Designing a minibinder for a DUF3291 protein

The starting design is a 66-residue minibinder that meets its target, a DUF3291 domain-containing protein from Actinomycetes, in three places. Its N-terminal loop lies against aromatic and small side chains, its first helix covers a largely hydrophobic surface, and a short strand pairs with a target strand.

Target sequence: MHLAYVFTHAPGASIGRDDYVKGLQQFHDALAAAPPNGFLASWVWHVPEAGPVGSFEDWYLVEDWAALGALNAAAVTGSRKAPHDAVAPLAGAGAGGIYALAYGYPASDAGYRLRIDKPAGVPYSSFEADLLDLVGSWATVWKRQMVLGPDREYLVDAPSRPGRTLLGQPLTVAELRSVRSARTA

Starting binder: MLLVTYFKKNREKIERLIELFFQLKKAESASEKDEELIEELKKEIEEVKEEIRKNSGIIVKVDLND

Predicted structure:
Amino acid sequence: MHLAYVFTHAPGASIGRDDYVKGLQQFHDALAAAPPNGFLASWVWHVPEAGPVGSFEDWYLVEDWAALGALNAAAVTGSRKAPHDAVAPLAGAGAGGIYALAYGYPASDAGYRLRIDKPAGVPYSSFEADLLDLVGSWATVWKRQMVLGPDREYLVDAPSRPGRTLLGQPLTVAELRSVRSARTA
Amino acid sequence: MLLVTYFKKNREKIERLIELFFQLKKAESASEKDEELIEELKKEIEEVKEEIRKNSGIIVKVDLND
């Protein structure tokens, strides 16, 4: 089972975007150079429509639940510690959680993000089929496992803008911009 | 940066949740399921979620039926 450990964040009010992005890139580079067991890849998205500065998302792809524990420890040790400690205090807002890969390939090229909950009374299998019809075969679908803060049951990353309605519900579609591309360890 | 380093007041509780999910997924995939262990693990997950809420006001959502 592939898991995504996701941290959505924004810089503090006095922190310049360029310094923040550079710090994120340096940390993800250090992690890729000395990865813990079970680490597969990491990348960073910027979602400009999320607010005045926009929202950043750190994505860490791991093999399984055990690898999440290893990642949490590794991020603050060894050659990864100094880059981590340079950027982590710059965050002024944060939320996130853990998602499982439900369809497609991790770290796919994408331009758009959809967040959606399954409506009450709709079977999961029916909902997931309708979602795939909406977003297409080139999308990546992530299913929520555990989140701290506000997030939806499904995250979809799609290369083309999906339709704006599913099962009578309006959908919010955001643009994704790559800050750092995926790297395998 | 990582979720646990931003939410440092709850770091140990978040790491406990991750460990409980690991134990739960392992128990659910076993060829001979220990239903009492599975229910106890789910109960512990709910207890840690409540501890995080009480400690910080943070609402944790978990999905136990995958």

All structures and binding outcomes here are computed, not measured. Each mutant carries swaps in the binder and is built from, and compared with, the best design so far, called the incumbent.

1. Problem: Would M1→A + F21→G + I59→V + D63→W leave binding unaffected? Solution: No, predicted binding drops sharply. The swaps remove M1's reach across target F7, Y20 and A88, F21's ring against target W65 and M146, and D63's salt bridge to target R144. The mutant cannot be placed reliably, and no single swap can be blamed.

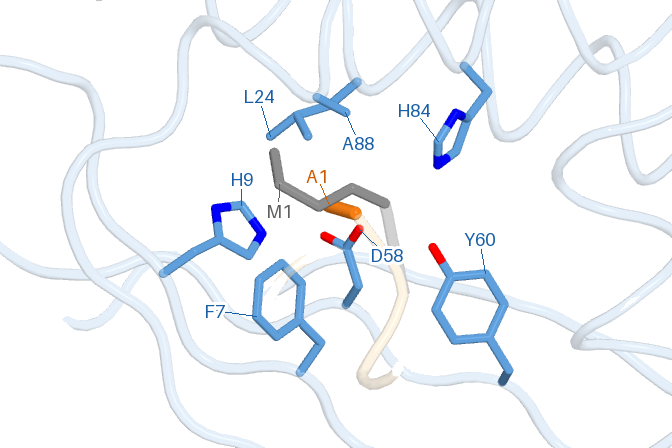
M1→A near target F7, Y60 and A88, with the old side chain gray, the new one orange and target residues blue. Throughout, dashed lines are the polar contacts of just the one model drawn; the description keeps to bonds found in a majority of the models.

2. Problem: Does F7→R + D63→M bind more tightly than the incumbent? Solution: No, modelled binding is far weaker. Binder F7 had rested on target G94, A95 and L148, probably a poor home for a charge, and methionine cannot keep the salt bridge to target R144. No dependable arrangement emerges.

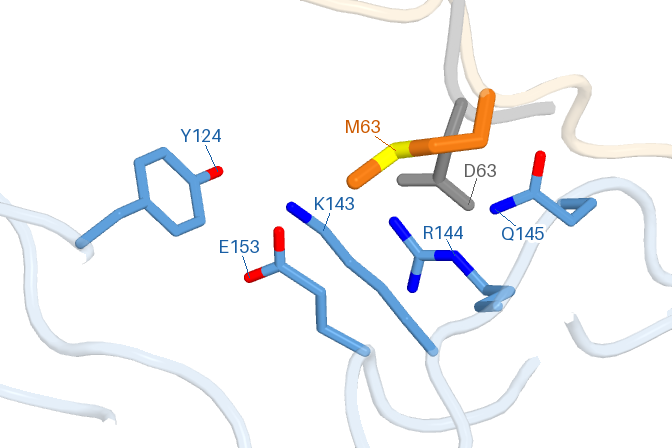
D63→M beside target R144, Q145 and E153.

3. Problem: Does L2→F + I58→V improve binding? Solution: No, computed binding declines steeply. F2 keeps leucine's partners and adds target F27 and N72, while the shorter V58 loses target L148. That loss, or crowding by the ring, may outweigh the added contacts.

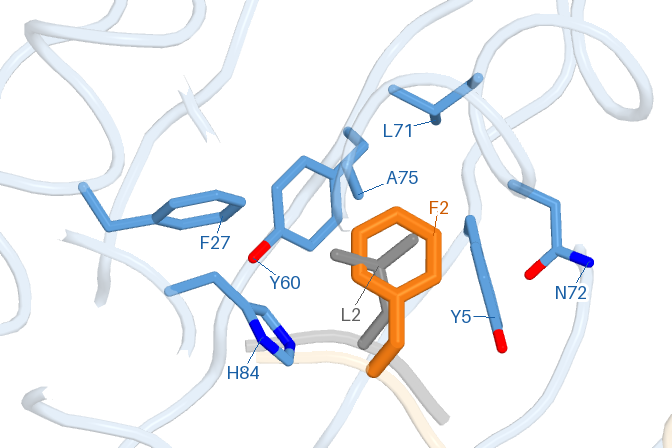
L2→F among target Y5, F27, Y60 and L71.

4. Problem: Would L2→H + L3→I + F22→W + K61→Y bind better or worse? Solution: Much worse, by prediction. H2 hydrogen-bonds to target N72 but leaves target Y60 and L71, plausibly a bad trade in a hydrophobic pocket. I3 adds target L148, W22 keeps the same neighbours, and Y61 shifts from target R144 toward target G149 and P150.

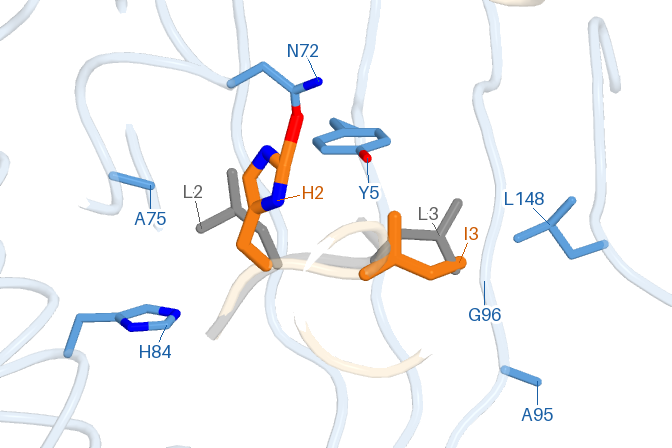
L2→H + L3→I near target Y5, N72 and L148.

5. Problem: Is it true that I18→M + D66→Q leaves binding unaffected? Solution: No, predicted binding rises, and this mutant becomes the incumbent. Flexible M18 keeps target L68 and I98 and also reaches target Y5. Where D66 had no lasting partner, neutral Q66 hydrogen-bonds to target Y124 and E153. Elsewhere, the binder's L3 and V4 backbones bond to target Y5, and its E15 to target N72. Either swap could be responsible.

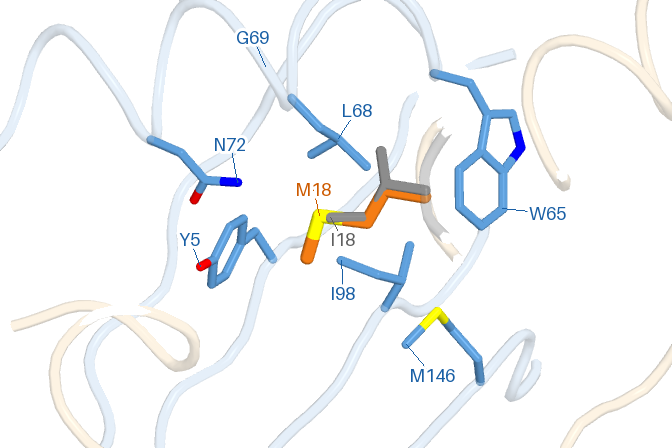
I18→M among target Y5, L68 and I98.

6. Problem: Does F21→L + I59→K + D63→N + Q66→N bind more tightly? Solution: No, modelled binding is essentially unchanged, so the incumbent stays. L21 still covers target W65 and M146, and the strand keeps its backbone pairing. N63 replaces the salt bridge with hydrogen bonds to target R144 and E153. Relieving repulsion from that glutamate may offset losses such as Q66's hydrogen bonds.

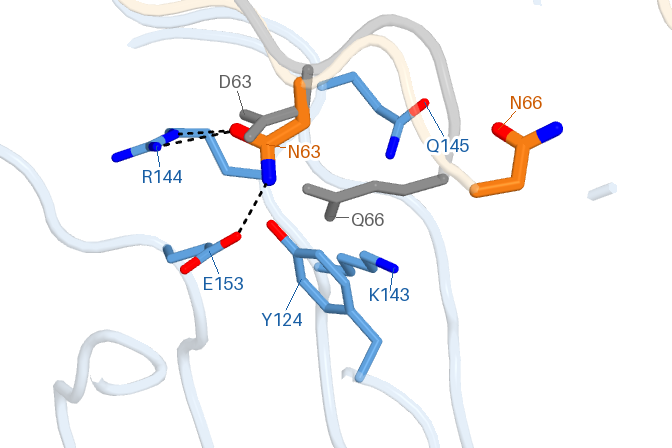
D63→N + Q66→N near target K143, R144 and E153.

7. Problem: Is binding improved by M1→Y + F22→V + K25→M + I58→F? Solution: No, it is predicted to fall greatly. Rings replace M1, which nestled by target F7 and A88, and I58, which touched target L148, while valine removes F22's ring from target W65. Without a trustworthy model of the complex, the cause stays open.

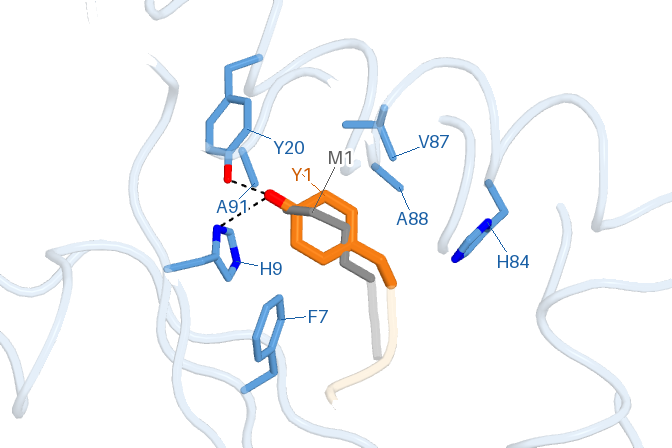
M1→Y near target F7, H9, Y20 and A88.

8. Problem: Would L2→Q + L17→E bind better or worse than the incumbent? Solution: Far worse, as computed. L2 had sat among target Y5, F27 and Y60, and L17 against target M146. The mutant's placement is uncertain, but burying polar or charged groups at these sites is probably costly.

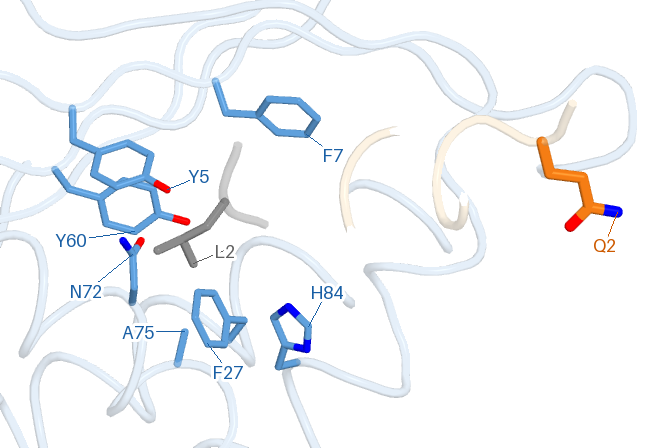
L2→Q overlaid on the earlier design's pose, near target Y5, F27 and Y60.

9. Problem: Would L2→S + V60→A leave binding as it is? Solution: No, a large drop is predicted. S2 only grazes target Y5 and N72, and A60 scarcely reaches target L148, which valine had covered. Both side chains seem too small to fill their sites.

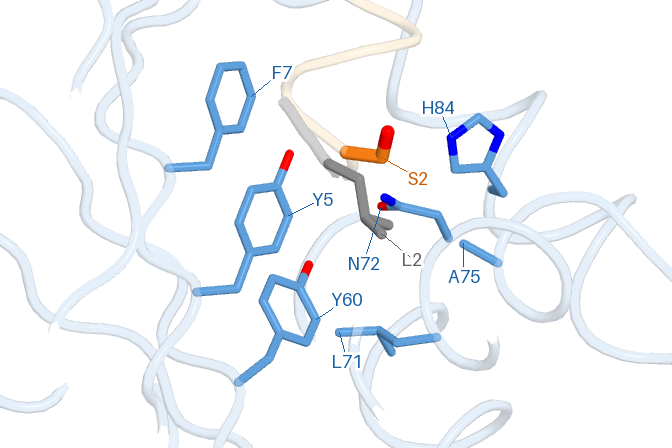
L2→S near target Y5, Y60 and N72.

10. Problem: Does F7→Y + E15→K tighten binding? Solution: No, modelled binding is much weaker. Y7 hydrogen-bonds to the backbone of target G94 but gives up close packing there and on target A95. K15 loses glutamate's bond to target N72, and binder M18 slips off target L68. The new hydrogen bond apparently cannot compensate.

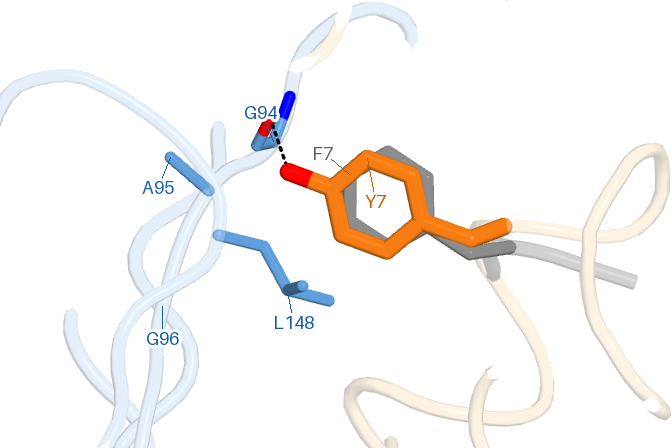
Binder F7→Y beside target G94, A95 and L148.

11. Problem: Compared with the incumbent, does M1→P + F22→W + K25→R + E46→N improve binding? Solution: Yes, predicted binding improves, and all four swaps are carried forward. Compact P1 sheds several of methionine's contacts but keeps target F7, A88 and the bond to target Y60, and gains target L24. R25 stays on target W65 and adds a hydrogen bond to target Q145. W22 keeps phenylalanine's partners, and N46 has no persistent contact. A stiffer terminus or the new bond may help, though neither is tested alone.

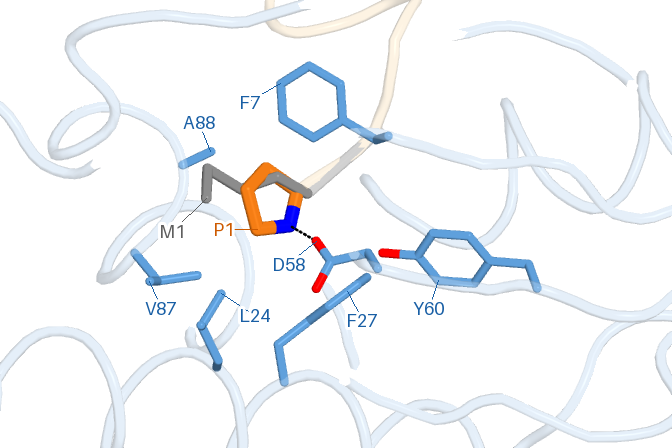
M1→P among target F7, L24, Y60 and A88.

12. Problem: Would V4→A + F7→H + I14→R + L17→Y bind better or worse? Solution: The prediction is far worse. V4 had touched target N72, while binder F7, I14 and L17 covered target L148 and M146. More polar replacements likely suit that greasy pair poorly, although the mutant's position is too uncertain to show this.

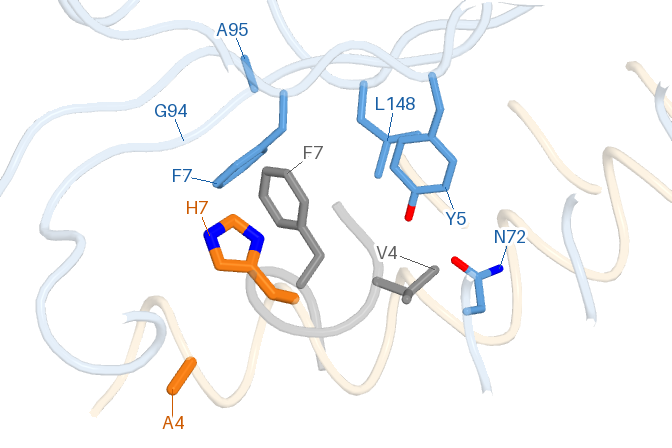
F7→H + V4→A overlaid on the earlier design's pose, near target Y5, N72 and L148.

13. Problem: Is it true that I59→T + Q66→N leaves binding unaffected? Solution: Yes, computed binding is essentially the same, and the incumbent stays. Position 59 bonds to target G149 through its backbone, which threonine does too. Q66 by now only brushes target K143, so shortening it probably costs little.

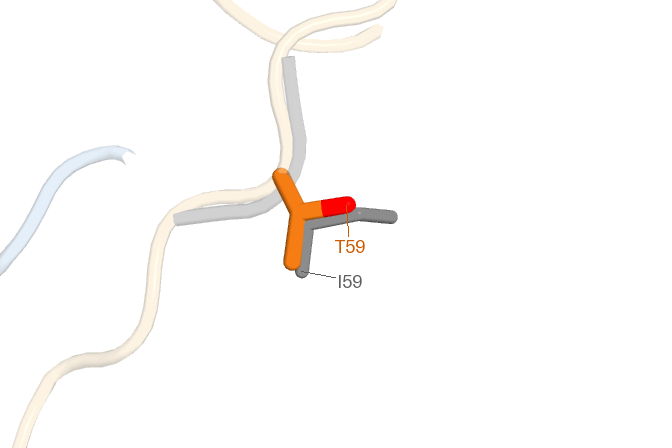
I59→T, with no target residue close enough to draw.

14. Problem: Does F21→V + I59→T bind more tightly? Solution: No, predicted binding is on a par, and neither swap is kept. V21 loses target Q145 and M146 but still touches target W65, and T59 keeps its backbone bond. Binder L17 and M18 may cover target M146 well enough without the ring.

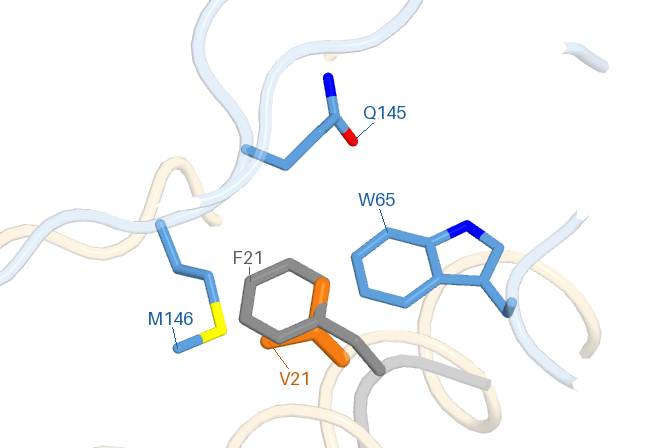
F21→V near target W65, Q145 and M146.

15. Problem: Does L3→A + R11→K + V60→M + K61→R improve on the incumbent? Solution: No, modelled binding declines sharply. A3 loses target G96 and L148 and the backbone bond to target Y5, while K11 drops arginine's bond to target N72. M60 adds target M146 and R61 bonds to the backbone of target D151, but a loosened N-terminal loop may outweigh both gains.

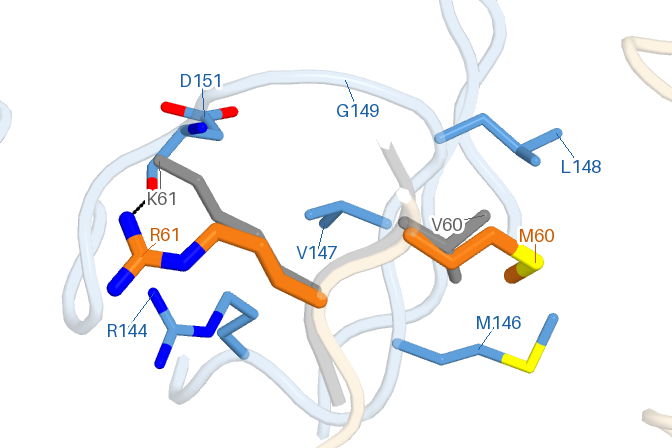
K61→R + V60→M near target R144, M146, L148 and D151.

The best design is mutant 11, which carries M1→P + I18→M + F22→W + K25→R + E46→N + D66→Q and is predicted to bind far better than the start, with a confidently modelled interface.

Final binder: PLLVTYFKKNREKIERLMELFWQLRKAESASEKDEELIEELKKEINEVKEEIRKNSGIIVKVDLNQ

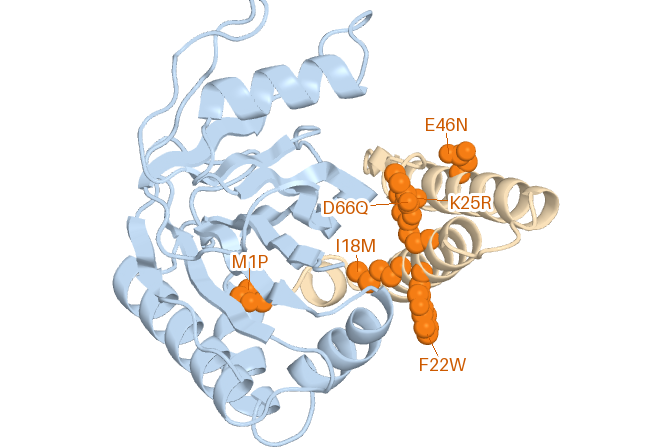
The final complex, with the target pale blue, the binder pale orange and side chains that differ from the start as orange spheres.

Because swaps always came in groups, advice on single positions is inferred. In the binder's N-terminal loop, the predictions favor proline at 1, leucines at 2 and 3 against target Y5, and phenylalanine at 7 over target G94 and A95. Along the helix, they favor hydrophobic I14, L17 and M18 around target L148 and M146, an aromatic at 22 and arginine at 25 on target W65, and R11 and E15 as hydrogen-bond partners for target N72. The strand should keep its backbone pairing, with I58 and V60 covering target L148.

There appears to be room for a smaller hydrophobic residue at binder position 21, asparagine at 63 or 66, and lysine or threonine at 59. The predictions argue against replacing L2, whether with something larger, smaller or more polar, and against shrinking the side chains around target L148 or making them polar.